# Reading a minibinder's interface with a DUF960 family protein

The surface this binder covers runs from the target's N-terminal strand and neighbouring helices, across a sheet, to the C-terminal tail. The target is a DUF960 family protein from Enterococcus hirae, and the minibinder has 92 residues.

Target sequence: MYLISKQIKTKLSMELIDTLWQFYQEGYPDCKEKDAYQLFMIQRSNIIMWQEVSESKKIVRCDSMTENDMEVWIIFDDKNYTMMFPENY

Starting binder: MSEKIKEIIKKIIKILKKILKILKELIEKIVGPLFVRYYGPAGFAGNEGPSGYEYDNENDEEYEKNPYYQIYSKISRILHYLIRRLEKLLKQ

In silico complex, binder last:
Amino acid sequence: MYLISKQIKTKLSMELIDTLWQFYQEGYPDCKEKDAYQLFMIQRSNIIMWQEVSESKKIVRCDSMTENDMEVWIIFDDKNYTMMFPENY
Amino acid sequence: MSEKIKEIIKKIIKILKKILKILKELIEKIVGPLFVRYYGPAGFAGNEGPSGYEYDNENDEEYEKNPYYQIYSKISRILHYLIRRLEKLLKQ
């Protein structure tokens, strides 16, 4: 099941949310399997996606239409993929 | 690090994940569901329609000011951080 937090729903456009899921589904150029935690840094002109356990990273140039940098997580459990903001409030 | 210590760390991770689940269930009884189902654009995970959400809760932004949610958020962030650090420690 694919879930988003209500904070994500409130603060991110549907277009940006769709873009993050697309990058998640595409995975990494090195074809490494995705870890449970996928981290995103959303910047005005690019989106950085990375994981820490099986270290991998990609940077995709795109107009995110954001004014401020944002960190977002996608966390996989046994049955759910959940998009949320991390602990940087 | 010994194999016995690695097994203990794996058990700690499982306990932390169980605590997170319990905390989420408790806060959701107070402020309602924290998450909504996402439907991506056509072709995403079998979706045939436009992108959208399944639930639209009228009080979506009000729960962020709830003092119990603020406590939950701080604890949840700490537990997620610990799990990530422990999982990385298990990696050679």
């Amino acid at each position: 099941m694919y879930l988003i937090s209500k904070q994500i729903k409130t603060k991110l456009s549907m277009e940006l949310i769709d873009t993050l899921w697309q990058f998640y589904q595409e995975g990494y150029p090195d074809c490494k399997e995705k870890d449970a935690y996928q981290l995103f840094m959303i910047q005005r002109s690019n989106i950085i996606m990375w994981q820490e356990v099986s270290e991998s990273k990609k940077i995709v140039r795109c107009d995110s239409m954001t004014e401020n940098d944002m960190e977002v997580w996608i966390i996989f459990d046994d049955k759910n993929y959940t998009m949320m903001f991390p602990e940087n409030y | 690090m010994s194999e016995k210590i690695k097994e203990i760390i794996k058990k700690i991770i499982k306990i932390l994940k169980k605590i997170l689940k319990i905390l989420k269930e408790l806060i959701e009884k107070i402020v309602g569901p924290l998450f909504v189902r996402y439907y991506g654009p056509a072709g995403f995970a079998g979706n045939e329609g436009p992108s959208g959400y399944e639930y639209d809760n009228e009080n979506d932004e009000e729960y962020e000011k709830n003092p119990y949610y603020q406590i939950y958020s701080k604890i949840s962030r700490i537990l997620h951080y610990l799990i990530r650090r422990l999982e990385k420690l298990l990696k050679q």

Every structure and outcome here is a computed prediction, and none has been checked by experiment. Each variant applies its edits to the running best, which is initially the starting binder.

## The second helix and the paired strand

What happens with S76A+K91N, both in the binder's second helix?

Prediction: the predicted affinity increases, and this variant becomes the running best. Binder position 76 has no stable target contact as serine or alanine, while Asn91 rests against target Val53 as lysine did. Elsewhere, binder Arg84 gains packing with target Leu39. The contacts do not reveal which edit helps.

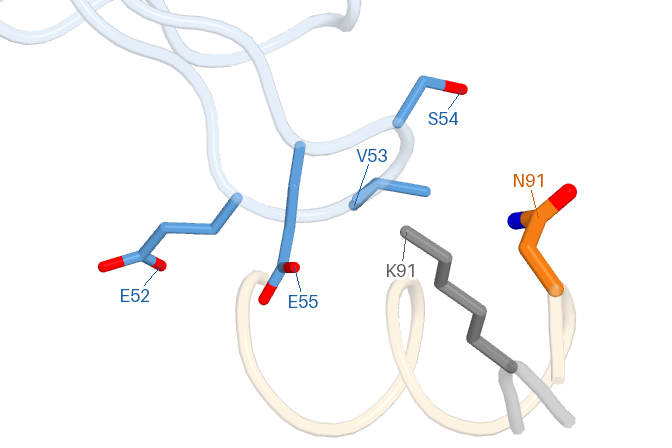
K91N beside target Glu52, Val53, Ser54 and Glu55, with the old side chain gray, the new one orange and target residues blue. Dashes in these pictures mark polar contacts in a single prediction; the description keeps to bonds found in a majority of the models.

How about L34D+R37M+P41R, in and around the binder's first strand?

Prediction: a large decrease in predicted affinity. In the running best, binder Leu34 forms a backbone hydrogen bond with target Lys6, and binder Arg37 and Pro41 touch target Met1 and Asp18, respectively. The variant cannot be placed reliably on the target, so there are no new contacts to interpret.

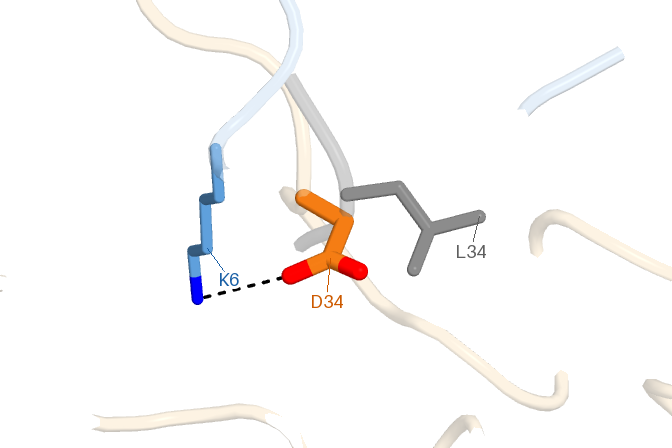
L34D shown with target Lys6.

What does Y38W+N57Q do, enlarging a ring on that strand and lengthening a loop side chain?

Prediction: modelled affinity decreases. Binder Tyr38 sits among target Tyr2, Ile4, Ile17 and Trp21 and hydrogen-bonds to target Asp18. Tryptophan keeps the backbone pairing and reaches target Met14, but loses the Asp18 bond, which extra packing may not repay. Binder position 57 had little contact to lose.

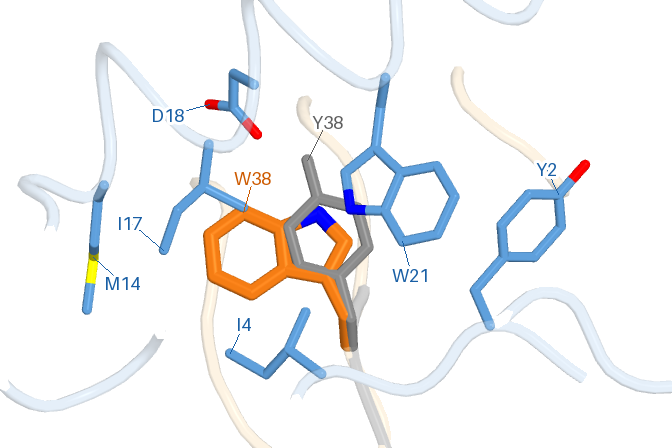
Y38W among target Tyr2, Ile4, Met14, Ile17, Asp18 and Trp21.

And V36L+Y38F, two conservative edits on the same strand?

Prediction: the computed affinity decreases. Binder Phe38 lacks the hydroxyl that bonded to target Asp18, and its packing shifts from target Tyr2 to Met14. Binder Leu36 trades target Ile4 for Lys9. Both keep their backbone bonds, which suggests that side-chain fit matters beyond strand pairing.

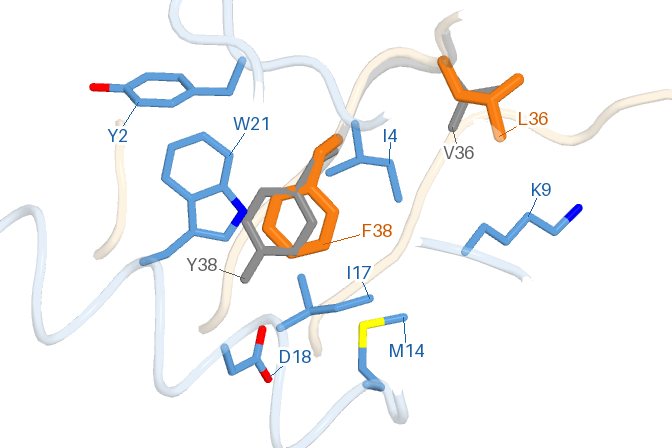
V36L+Y38F with target Tyr2, Ile4, Lys9, Met14 and Asp18.

What follows from L34Q+K88T, one just before the strand and one late in the second helix?

Prediction: predicted affinity decreases sharply. Binder Gln34 preserves the backbone bond to target Lys6. The short, neutral Thr88 gives up the binder's salt bridge to target Glu55 and its hydrogen bond to the backbone of target Glu52. That is a plausible cost, though removing leucine may also contribute.

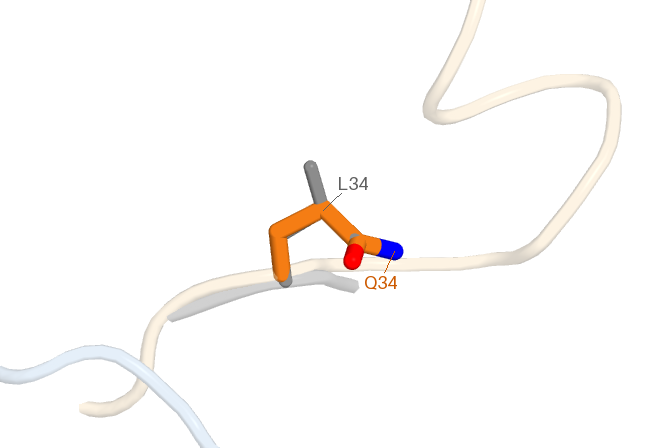
Close-up of the binder's L34Q edit.

## The loops and the helix face

Where does K74G+Y81F, within the second helix, take us?

Prediction: modelled affinity is essentially unchanged, and the edits are not kept. Binder position 74 has no lasting target contact either way. Phe81 loses the binder's packing against target Trp73, so that contact appears dispensable here, or is offset by small gains elsewhere.

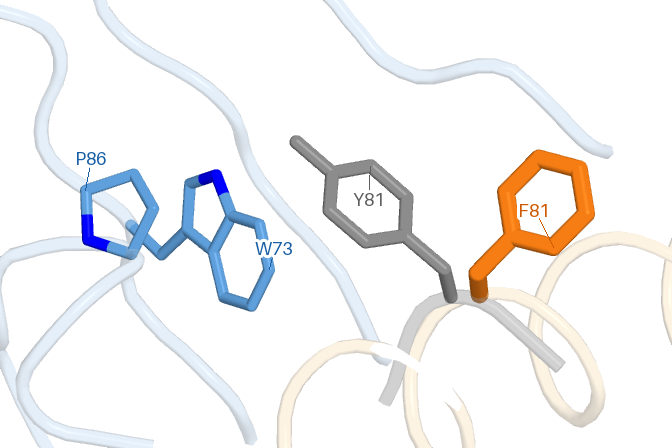
Y81F near target Trp73 and Pro86.

What if two loop edits accompany a helix edit, as in P41H+E61L+I83F?

Prediction: a decrease in computed affinity. Binder His41 still touches target Asp18, and binder Leu61 still touches target Thr10. Binder Phe83 only grazes target Tyr37, against which isoleucine packed, and binder Lys88 loses its bond to target Glu52. Poorer helix seating is one possible cause, and losing proline's rigidity is another.

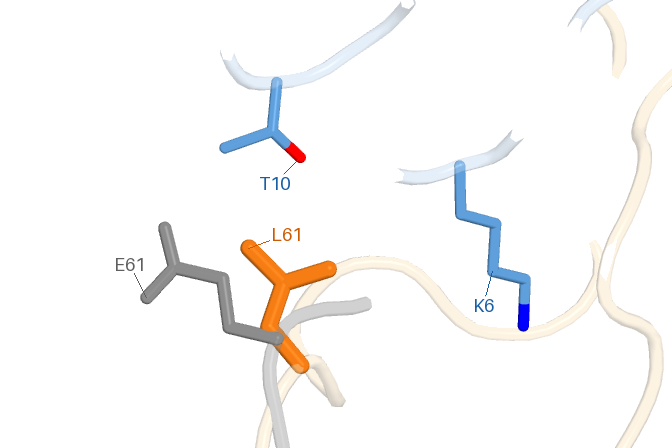
E61L beside target Lys6 and Thr10.

How does Y53F+E64V+R84Y fare, removing a hydroxyl and two charges?

Prediction: the predicted affinity decreases. In the binder's loops, Phe53 adds packing with target Ile17, but Val64 loses the hydrogen bond to target Gln7. On its helix, Tyr84 replaces the salt bridge to target Glu52 with a hydrogen bond and leaves target Leu39. The polar losses may outweigh the added packing.

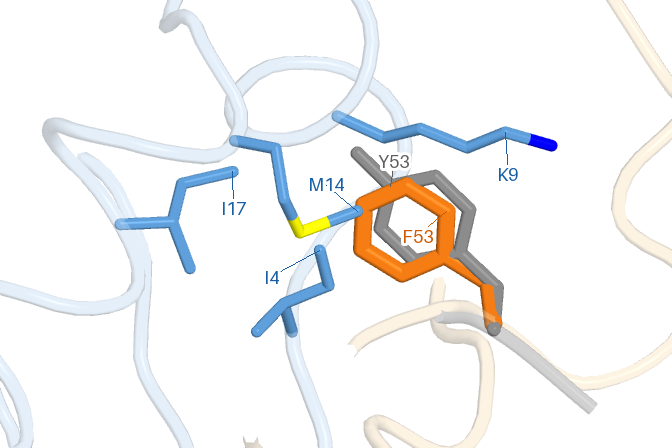
Y53F among target Ile4, Lys9, Met14 and Ile17.

What should we expect from E61V+S73A+E87Q, again spanning loop and helix?

Prediction: modelled affinity increases, and all three edits enter the running best. Binder Val61 lies against target Lys6 and Gln7, whereas glutamate touched target Thr10, and nearby binder Tyr63 gains a hydrogen bond to that Gln7. Binder Ala73 gives up a bond to the backbone of target Glu87, while binder Gln87 stays peripheral. Leucine at position 61 stayed on Thr10, so valine's branched shape may seat the loop differently, although no variant isolates it.

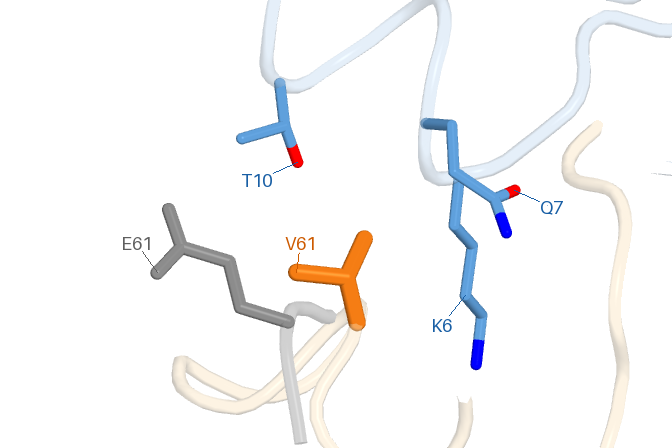
E61V with target Lys6, Gln7 and Thr10.

What about A76S+R77T, restoring a serine in the helix and shortening its neighbour?

Prediction: an increase in predicted affinity makes this the running best. Binder Arg77 only brushed target Pro86, whereas threonine hydrogen-bonds to its backbone. Binder Ser76 loses the packing that alanine had by now acquired with target Tyr89, and binder Tyr81 regains target Trp73. A short hydroxyl side chain may suit this approach to the target's tail, but the two edits share the result.

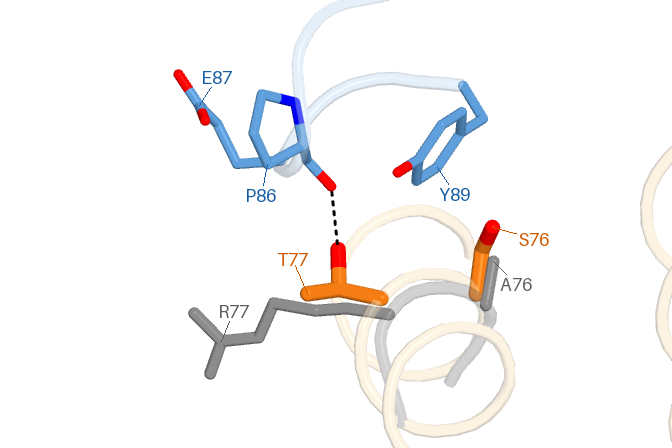
A76S+R77T beside target Pro86, Glu87 and Tyr89.

## The target's two ends and the adjoining surface

What comes of R37W+Y38V+Y69F, two strand edits and one in the second helix?

Prediction: computed affinity decreases greatly. Binder Trp37 keeps contact with target Met1, but binder Val38 no longer reaches target Ile17 or Asp18. Binder Phe69 loses tyrosine's hydrogen bonds to target Gln7 and the backbone of target Tyr89. Either tyrosine replacement could be costly.

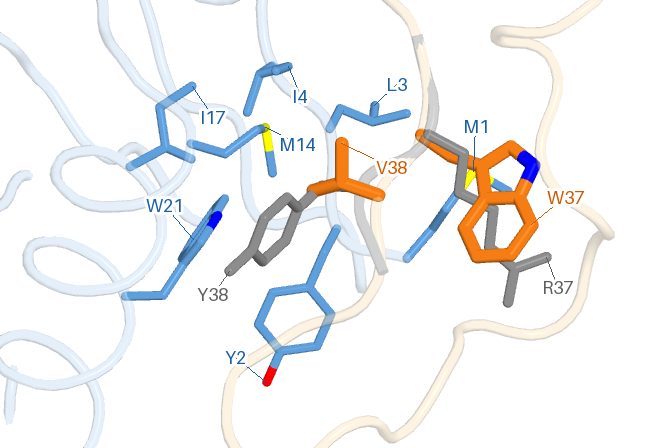
R37W+Y38V with target Met1, Tyr2, Ile4, Ile17 and Trp21.

Suppose the tryptophan has different partners, in R37W+Y72K+K88N?

Prediction: the decrease in predicted affinity is again large. Binder Trp37 still meets target Met1, and binder Lys72 adds a bond to the backbone of target Tyr89. Binder Asn88 touches target Val53 but forfeits the links to target Glu52 and Glu55. This echoes K88T, although a penalty from tryptophan remains possible.

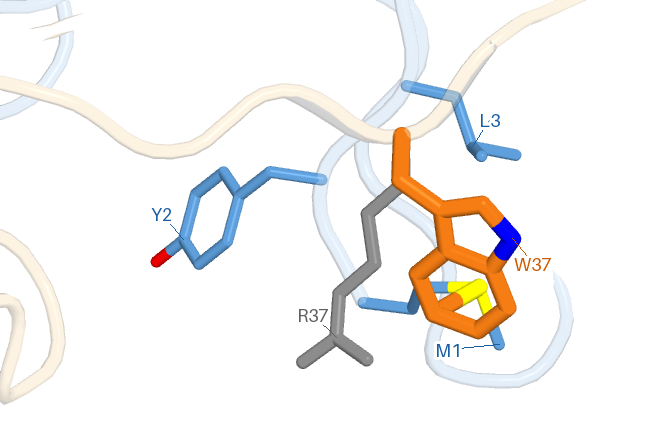
R37W alongside target Met1, Tyr2 and Leu3.

How does P50E+Y72K+N91K compare, with lysine returning near the binder's end?

Prediction: modelled affinity decreases. Binder Glu50, in a loop, makes no stable contact, and binder Lys72 bonds to the backbone of target Asn88 and Tyr89. Binder Lys91 exchanges asparagine's bond to the backbone of target Val53 for one to target Ser54. A preference for asparagine would agree with the first variant, but these contacts do not settle the cause.

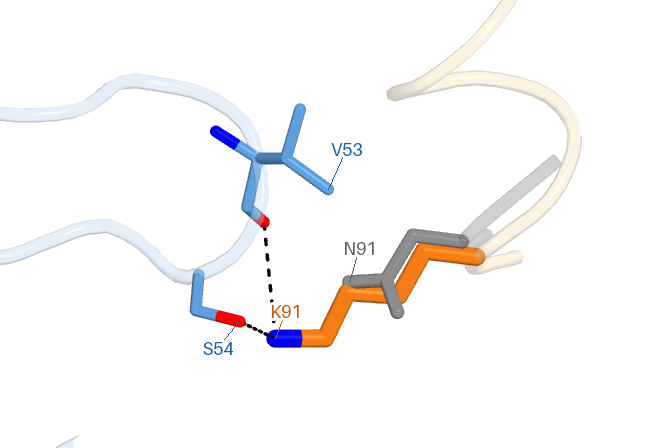
N91K beside target Val53 and Ser54.

What is the effect of E64H+Y72F, in a loop and the helix that follows it?

Prediction: computed affinity stays about level, and the running best stands. Binder His64 loses glutamate's hydrogen bond to target Gln7 and salt bridge to target Lys11, while binder Phe72 gains packing with target Tyr89. The changes may cancel, or each may matter little.

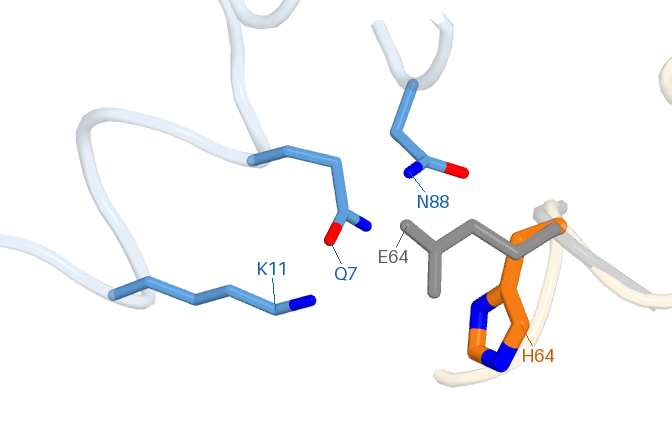
E64H near target Gln7, Lys11 and Asn88.

And K17N+L34R, removing a charge from the first helix and adding one before the strand?

Prediction: a steep decrease in predicted affinity. Binder Asn17 loses lysine's salt bridge and packing with target Asp77. Binder Arg34 keeps its backbone bond to target Lys6 and adds bonds to the target's tail. The missing salt bridge may be responsible, yet every variant replacing Leu34 has fared poorly.

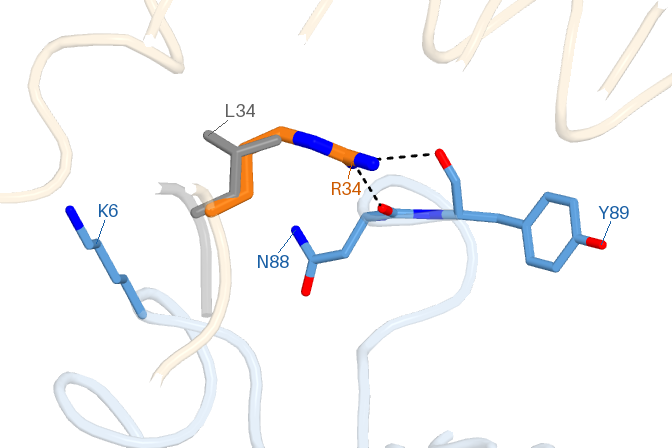
L34R with target Lys6, Asn88 and Tyr89.

## The strand pocket and the target's sheet

What do we get from Y38L+S76M, placing nonpolar side chains on strand and helix?

Prediction: modelled affinity decreases markedly. Like valine, binder Leu38 retains target Tyr2, Ile4 and Trp21 but misses Ile17 and Asp18. The binder's following loop also loses packing. Binder Met76 reaches target Tyr89, apparently without compensating.

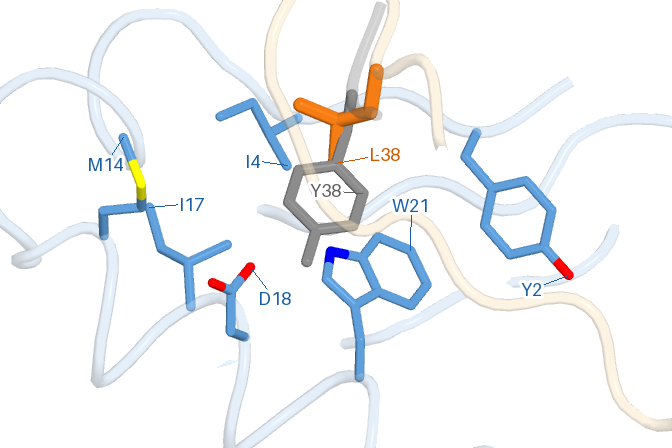
Y38L among target Tyr2, Ile4, Ile17, Asp18 and Trp21.

How does the interface respond to R37P+H80Y, also on strand and helix?

Prediction: there is a large decrease in computed affinity. Binder Pro37 touches target Leu3 in place of Met1, and proline, which lacks a backbone NH, often distorts strands. Binder Tyr80 reaches target Tyr89 but loses histidine's hydrogen bond to target Tyr37 and packing with target Ile75. Either edit could account for the drop.

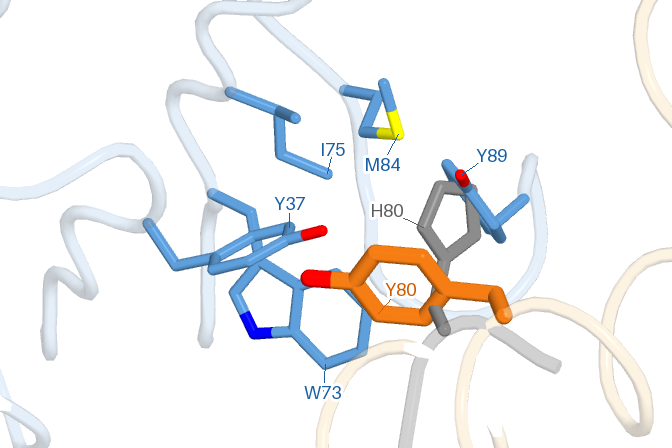
H80Y with target Tyr37, Trp73, Ile75, Met84 and Tyr89.

What happens under E58Q+R84F, which neutralizes a loop residue and a helix residue?

Prediction: predicted affinity decreases strongly. Binder position 58 makes no lasting contact in either form. Binder Phe84 still packs against target Tyr37 and Leu39 but cannot form a salt bridge with target Glu52, and binder His80 loses its hold on that Tyr37. Although binder Lys88 now pairs with Glu52, arginine's combination of a long chain and a charged tip seems hard to replace.

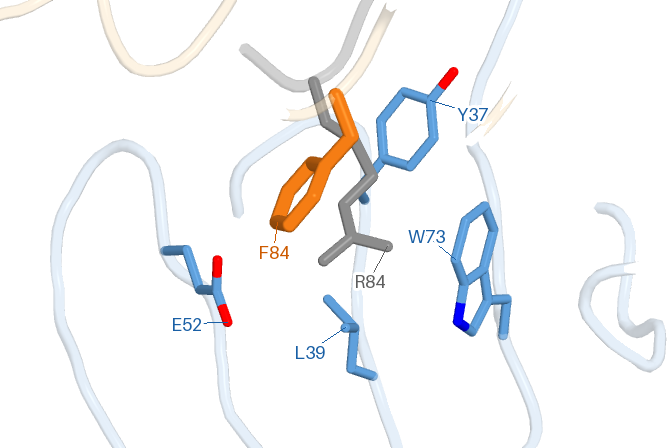
R84F beside target Tyr37, Leu39, Glu52 and Trp73.

## The whole interface

The overall best is the variant produced by A76S+R77T. Since position 76 has returned to serine, it differs from the start by E61V+S73A+R77T+E87Q+K91N. Its predicted affinity is far higher than the starting binder's, and its interface is modelled with confidence.

Final binder: MSEKIKEIIKKIIKILKKILKILKELIEKIVGPLFVRYYGPAGFAGNEGPSGYEYDNENDVEYEKNPYYQIYAKISTILHYLIRRLQKLLNQ

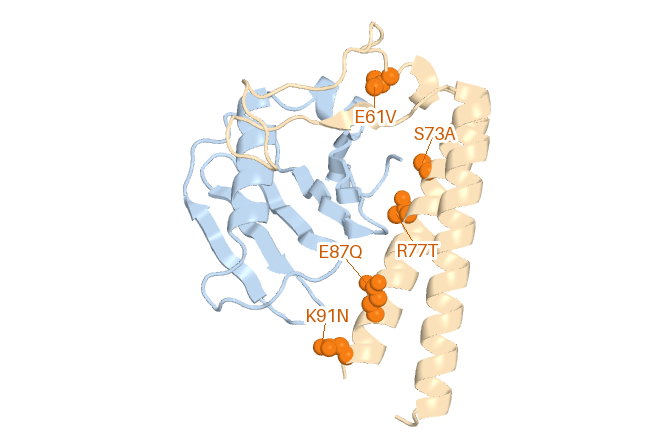
The final complex, with the target pale blue, the binder pale orange and side chains that differ from the start as orange spheres.

The predictions favor a binder whose residues 34, 36 and 38 pair through their backbones with target Lys6, Ile4 and Tyr2. Tyrosine appears best at binder position 38, offering a ring to the hydrophobic pocket and a hydroxyl to target Asp18. They also favor keeping binder Leu34, Val36 and Arg37, though the contacts say little about why leucine and arginine suit their places.

Along the helices, the favored pattern is positive charge facing the target's acids: binder Lys17, Arg84 and Lys88 meet target Asp77, Glu52 and Glu55, respectively. Binder His80 bonds to target Tyr37, while binder Tyr69, Thr77 and Asn91 offer polar groups to the target's loop backbones. The compact binder Val61 sits against target Lys6 and Gln7.

The predictions disfavor aliphatic replacements for binder Tyr38, proline in the paired strand, aromatic rings at position 84, and short neutral residues at 17 or 88. Because every variant combines edits, each of these preferences remains an inference.